# Design review: a minibinder against a bacterial acylphosphatase

The target was a bacterial acylphosphatase, a small enzyme that hydrolyses acyl phosphates, and the binder was a three-helix protein of 63 residues.

Target sequence: MTKRWRIKVRGKVQGVFYRVSTAEKATALGLVGWVKNEPDGSVLLEVEGDDSPLTAFVNWLSEGPPMAVVIGVDQSEIAVLGSEYKFEVRY

Starting binder: SELERRLRRLVRRFIEELYRRKAENGTMTRADFLRALAEAVARVAREDPELAERFRRRVERDI

Structure prediction before any mutation:
């Protein structure tokens, strides 16, 4: 079952390789979408794929790379796009 | 490009090294990070000083 999530990650999540680590994890799980830094210090992403890989991916978001300190992960389901073929970092 | 692939690989290996050091030491401070980065850059520079400088800049971009 394919789903798409819009996710905001709060905490010490910029300047710690969060975006590139997120893209590596999503790619390893076969997920597509994008991740970017937000002006308020959070990381925003949209991720699309099957339920099981999506659950594993969201669980990882709470840990993040070694220097990250994740305080919160806010997610909501949004409409599937079905048109992406990779997960990429947006700058 | 080939350079882009090499740089992505170097950053990935560096992040893997950070995971290993955090697992071993229980923590990863800014000083720990800077020490690991200096060592990684030095290793690359022994073979290719120009690549080492590009790697340092890529770390600064990706962090």
């Amino acid at each position: 079952m394919t789903k798409r999530w819009r996710i905001k990650v709060r905490g010490k999540v910029q300047g710690v390789f969060y975006r590139v680590s997120t893209a590596e994890k999503a790619t390893a799980l076969g997920l597509v979408g994008w991740v970017k830094n937000e002006p308020d210090g959070s990381v925003l992403l949209e991720v699309e794929g099957d339920d099981s890989p999506l659950t594993a991916f969201v669980n990882w978001l709470s840990e993040g790379p070694p220097m990250a300190v994740v305080i919160g992960v806010d997610q909501s389901e949004i409409a599937v796009l079905g048109s992406e073929y990779k997960f990429e970092v947006r700058y | 490009s080939e350079l882009e692939r090499r740089l992505r690989r170097l950053v990935r290996r560096f992040i893997e090294e950070l995971y290993r050091r955090k697992a071993e030491n229980g923590t990863m401070t800014r000083a720990d990070f800077l020490r690991a980065l200096a060592e990684a850059v030095a290793r690359v520079a022994r073979e290719d000083p120009e690549l080492a400088e590009r790697f340092r800049r890529r770390v600064e971009r990706d962090i």

The target site comprised a loop at G15–F17, the helix after it, which carried R19, V20, S21 and E24, and another loop at G64–M67, with W60 and Y91 nearby. All structures and all gains or losses in binding came from computation, with no laboratory measurement.

## 1. F14Y and D62H

In the starting binder, F14 on helix 1 lay against target F17, while D62 on helix 3 touched target F17 and V20 and hydrogen-bonded to Y91. Changing both weakened the modelled interaction, so the starting sequence remained the working design. The mutant could not be placed reliably on the target. Either the added hydroxyl or the loss of the carboxylate may have been responsible.

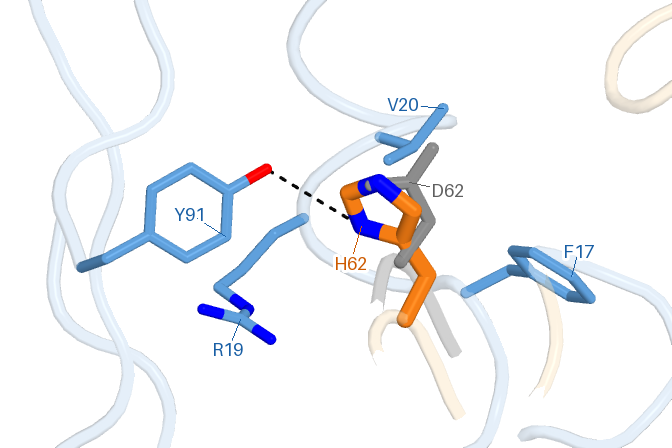
Binder change D62H is shown with the old side chain in gray, the new one in orange, and target F17, R19, V20 and Y91 in blue. Throughout, dashed lines are the polar contacts of just the one model drawn; the description keeps to bonds found in a majority of the models.

## 2. R58L and I63L

Binder R58, on helix 3, had no stable partner, whereas the terminal I63 rested on target G15, V16 and F17 and formed backbone hydrogen bonds with them. The predicted interaction became much stronger, and this mutant became the working design.

Both leucines made only glancing contacts, L58 with target V20 and Y91, and L63 with G15–F17 and M67. Elsewhere, binder V11 gained contact with target V20 and E24, and I15 with target S21, while Y19 lost its contact with target P65 and D62 its bond to Y91. The binder may have settled with helix 1 better seated, though neither change could be credited alone.

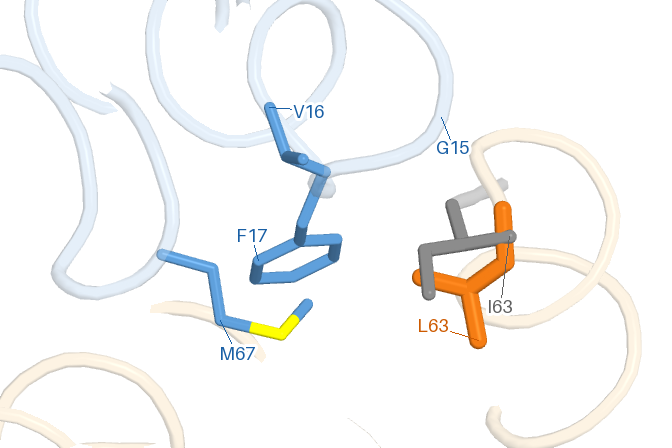
Binder change I63L is shown beside target G15, V16, F17 and M67.

## 3. L18F and K22E

On binder helix 1, L18 touched target F17 and P66, and K22 lay against P66 and hydrogen-bonded to its backbone. This pair made the modelled interaction far weaker and was dropped. No dependable binding arrangement emerged. Glutamate cannot replace lysine as a donor to a backbone carbonyl, and the phenylalanine may also have crowded the site.

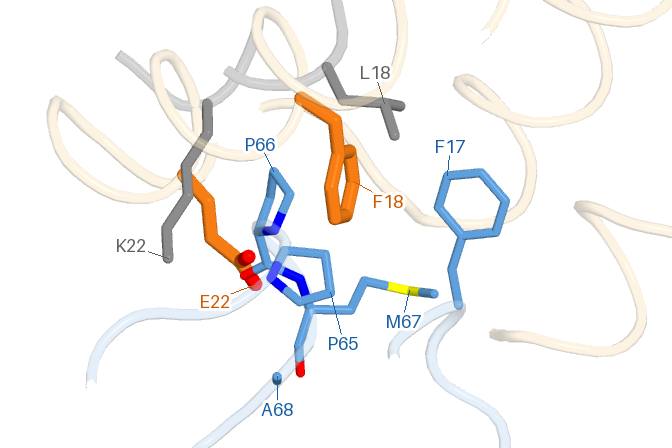
Binder changes L18F and K22E are overlaid on the earlier design's pose, near target F17, P65, P66, M67 and A68.

## 4. I15M and E16A

Binder I15, on helix 1, contacted target F17, S21 and E24, while its neighbour E16 had no lasting contact. The computed interaction strengthened, and both changes were carried forward.

M15 kept the same partners and A16 stayed out of the interface, but binder R12 gained a salt bridge to target E24. The flexible methionine may have fitted better, or removing E16 may have freed R12, one turn away, from a competing charge.

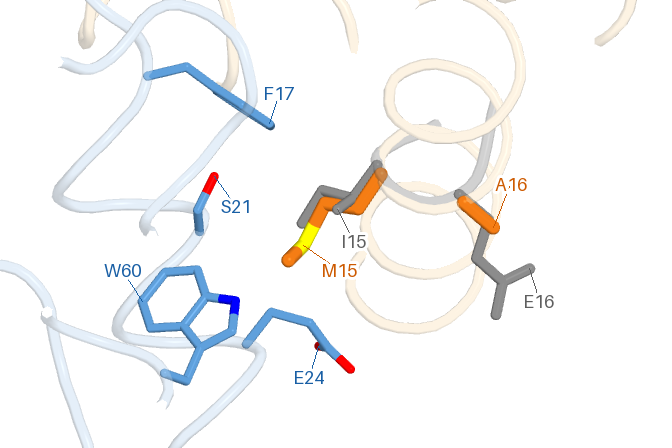
Binder changes I15M and E16A appear with target F17, S21, E24 and W60.

## 5. T29K and D62I

Binder loop residue T29 only grazed target M67. D62 by now touched target F17, R19 and V20, shared a backbone hydrogen bond with F17, bonded to the backbone of Y18–V20 and formed a salt bridge with R19. The mutant's predicted interaction was much weaker, and the working design stood.

K29 remained peripheral. I62 still touched target F17 and V20 but made none of the polar bonds. Binder L63 gained contact with target G15 and F17, while R8 and V11 lost contacts along the target helix. Aspartate probably capped the start of that helix by accepting hydrogen bonds from its exposed amides, which a hydrocarbon side chain cannot do.

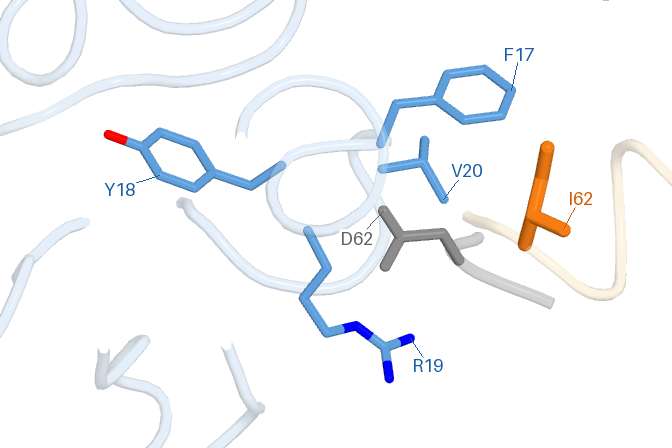
Binder change D62I is shown against target F17, Y18, R19 and V20.

## 6. R12N and L63Y

Binder R12 held the salt bridge to target E24, and L63 brushed target G15–F17 and M67. Modelled binding weakened sharply, so neither change was kept. The mutant's placement was too uncertain to reveal contacts. Asparagine lacks arginine's reach and charge, and tyrosine may have been too bulky at the terminus.

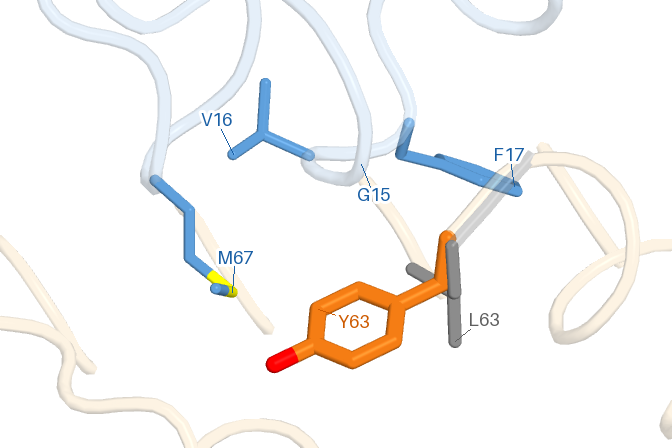
Binder change L63Y appears beside target G15, V16, F17 and M67.

## 7. M28Y and F33L

Binder M28, in the loop after helix 1, touched target P66, and F33 on helix 2 lay against target F17 and M67. The result was a far weaker predicted interaction, and the mutant was set aside. Y28 met target M67 instead of P66, and L33 had no consistent contact. Leucine was probably too short to replace the ring, although the shift at position 28 may also have mattered.

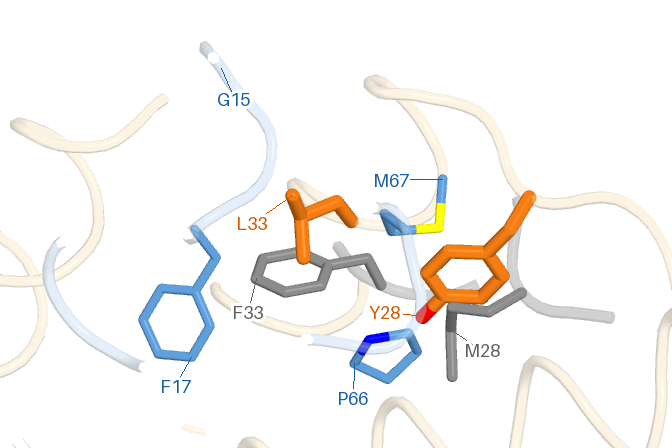
Binder changes M28Y and F33L are shown with target G15, F17, P66 and M67.

## 8. M28I and L58I

In the working design, M28 rested on target P66 and L58 on target V20. With isoleucine at both positions, the modelled interaction weakened greatly, and the pair was discarded. I28 touched target M67 instead, and I58 lost its hold on V20. Both positions stayed hydrophobic, which suggested that shape mattered, since isoleucine branches close to the backbone.

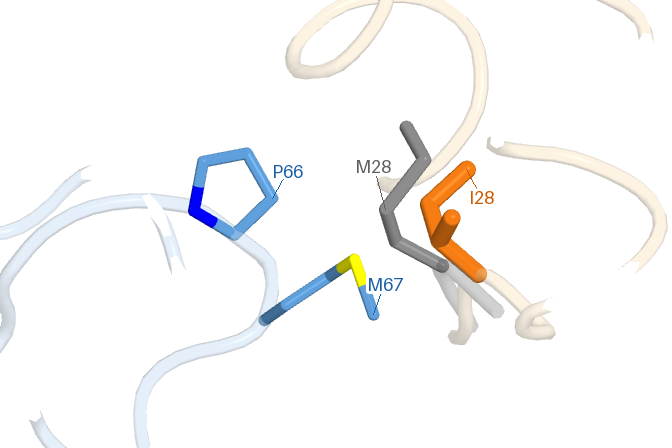
Binder change M28I is shown near target P66 and M67.

## 9. Y19E and D62N

Binder Y19, on helix 1, lay against target P65 and P66 and hydrogen-bonded to W60 and the G64 backbone. Binder D62 engaged the target's F17–V20 backbone and the charge of R19. Predicted binding was much weaker, leaving the working design unchanged.

The mutant yielded no trustworthy complex. Glutamate offered no ring to cover the prolines, and asparagine kept aspartate's size without its charge, so either loss could have been costly.

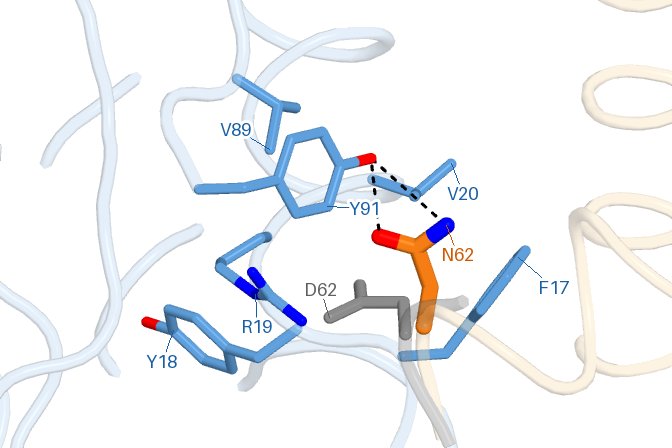
Binder change D62N appears with target F17, Y18, R19, V20, V89 and Y91.

## 10. T27S and L58R

Binder loop residue T27 had no regular partner, while L58, here returned to its original arginine, touched target V20. The computed interaction became far weaker, and both changes were dropped.

Neither new residue held a stable contact. Binder L63 gained backbone hydrogen bonds to target G15 and V16, but R8 lost target T27, and V11 lost target V20 and E24. This roughly reversed the shift in mutant 2, suggesting that L58 helped seat helix 1.

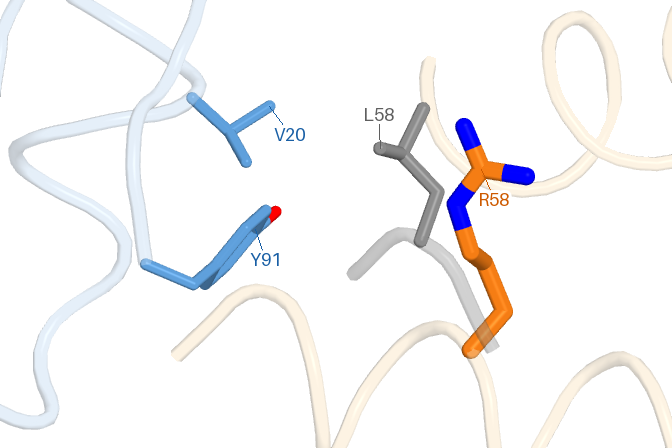
Binder change L58R is shown beside target V20 and Y91.

## 11. M15F and L58R

Binder M15 sat against target F17, S21 and E24, and L58 against target V20. A large drop in modelled binding strength ruled this mutant out. No reliable geometry was obtained. The rigid ring may have fitted poorly at position 15, but L58R had already accompanied a large loss and might have sufficed.

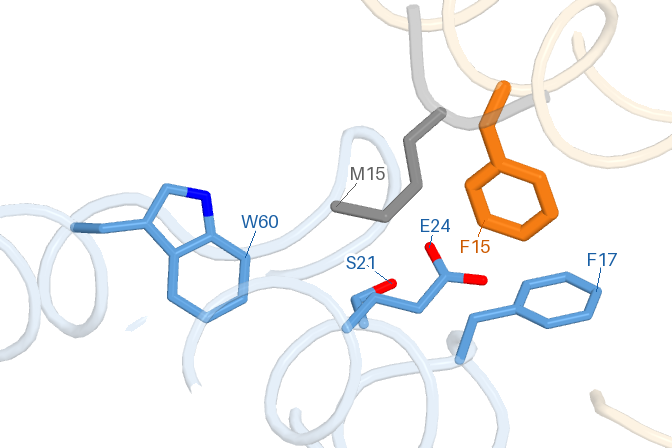
Binder change M15F appears among target F17, S21, E24 and W60.

## 12. V11I and L18T

On binder helix 1, V11 touched target V20 and E24, and L18 touched target F17 and P66. The modelled interaction grew stronger, making this mutant the working design.

I11 kept valine's partners and also reached target F17, whereas the smaller T18 retained only P66. Isoleucine's extra carbon may have improved packing around F17 as position 18 withdrew from it, but the two effects were not separated.

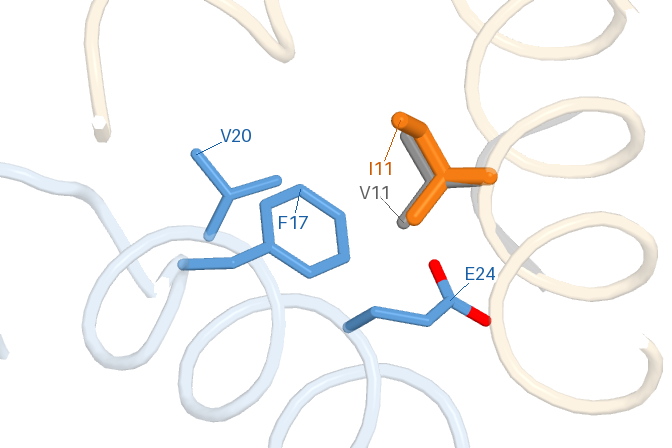
Binder change V11I is shown with target F17, V20 and E24.

## 13. F33I and L63F

Binder F33 contacted target F17 and M67, and L63 skimmed target G15–F17 and M67. The pair gave a much weaker predicted interaction and was not retained.

I33 kept only target M67. F63 settled on target V16 and F17, and binder R30 reached M67, but binder I11 and M15 both lost F17. The new terminal contacts apparently did not make up for the disrupted packing around that ring.

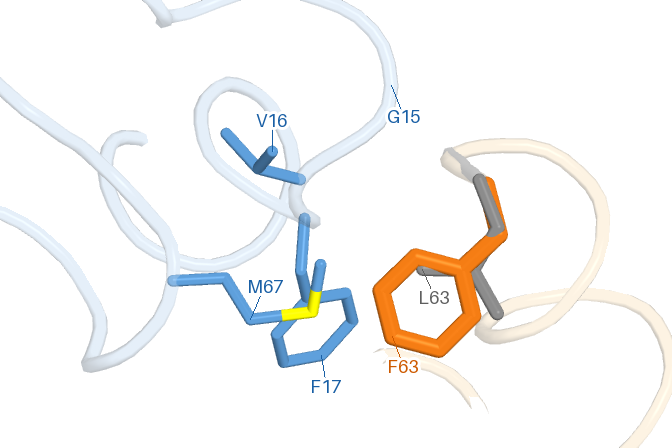
Binder change L63F is shown next to target G15, V16, F17 and M67.

## 14. M28I and V59L

Binder M28 lay on target P66, and V59, on helix 3, on target F17. Computed binding weakened substantially, and the working design was kept.

Both new residues held the same partners. Binder R61 gained a hydrogen bond from its backbone to target R19, while I11 lost target F17. The larger leucine may have disturbed the fit around F17, but the contacts did not clearly explain so large a loss.

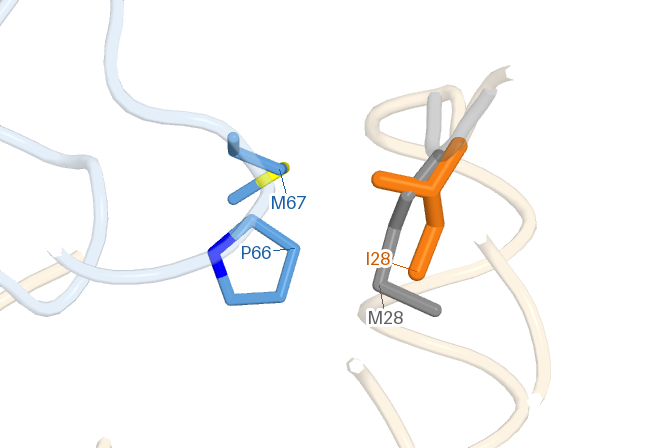
Binder change M28I appears alongside target P66 and M67.

## 15. R12V and F33D

Binder R12 paired with target E24, and F33 covered target F17 and M67. Replacing them left the predicted interaction far weaker, so the mutant was discarded. Its position on the target was unresolved. Valine could not form the salt bridge, and aspartate probably put a charge against a hydrophobic patch.

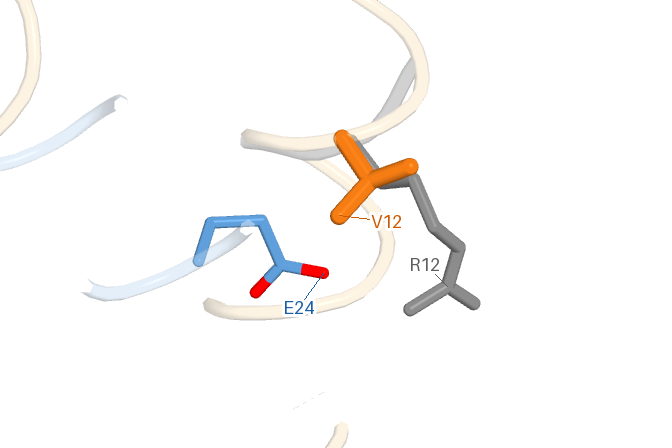
Binder change R12V is overlaid on the earlier design's pose, beside target E24.

## 16. T18V and T29F

Binder T18 touched target P66, and T29 lightly brushed target M67. The modelled interaction weakened, and neither change was adopted. V18 and F29 made essentially the same contacts as before, which left the result unexplained.

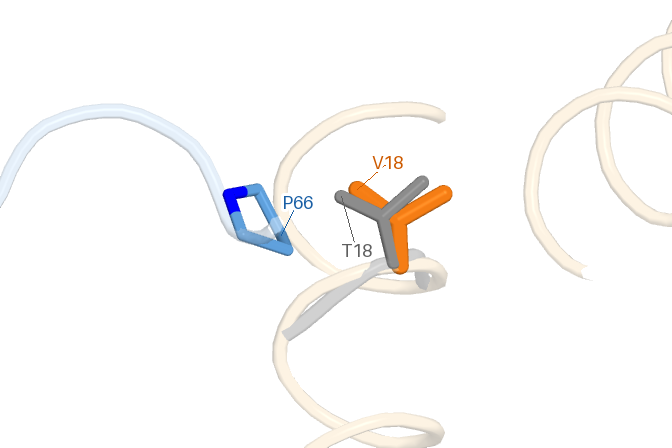
Binder change T18V is shown against target P66.

## The resulting design

The best design overall was mutant 12, which carried V11I, I15M, E16A, L18T, R58L and I63L. Its interface was modelled with confidence, and its predicted interaction was far stronger than that of the starting binder.

Final binder: SELERRLRRLIRRFMAETYRRKAENGTMTRADFLRALAEAVARVAREDPELAERFRRLVERDL

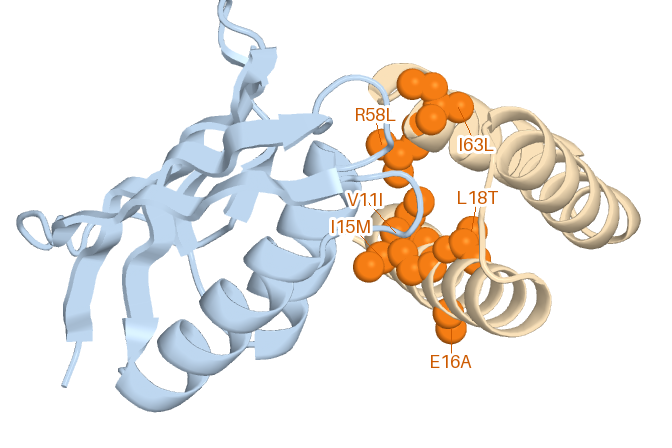
The whole final complex is shown with the target in pale blue, the binder in pale orange and the side chains that differ from the start as orange spheres.

## What this target wants from a binder

The predictions favored a closely fitted hydrophobic cluster around target F17, built from binder I11, F14, M15, F33 and V59, with L58 on neighbouring target V20. The target's proline loop was covered by binder T18, Y19, K22 and M28, with the tyrosine and lysine also hydrogen-bonding to its backbone.

Along the target helix, the predictions favored complementary charge: aspartate at binder position 62 for the exposed backbone and R19, and arginines at positions 8 and 12 for E24. Binder R30 added a hydrogen bond to the backbone of target G15.

Because changes came in pairs, individual preferences remained inferences. Still, every mutant that replaced binder D62, F33, M28, R12 or L58 had weaker predicted binding, as did those with an aromatic residue at position 63. The predictions argued against those changes, against assuming that similar hydrophobic residues are interchangeable, and against gaining contacts at the binder's C-terminus at the expense of helix 1.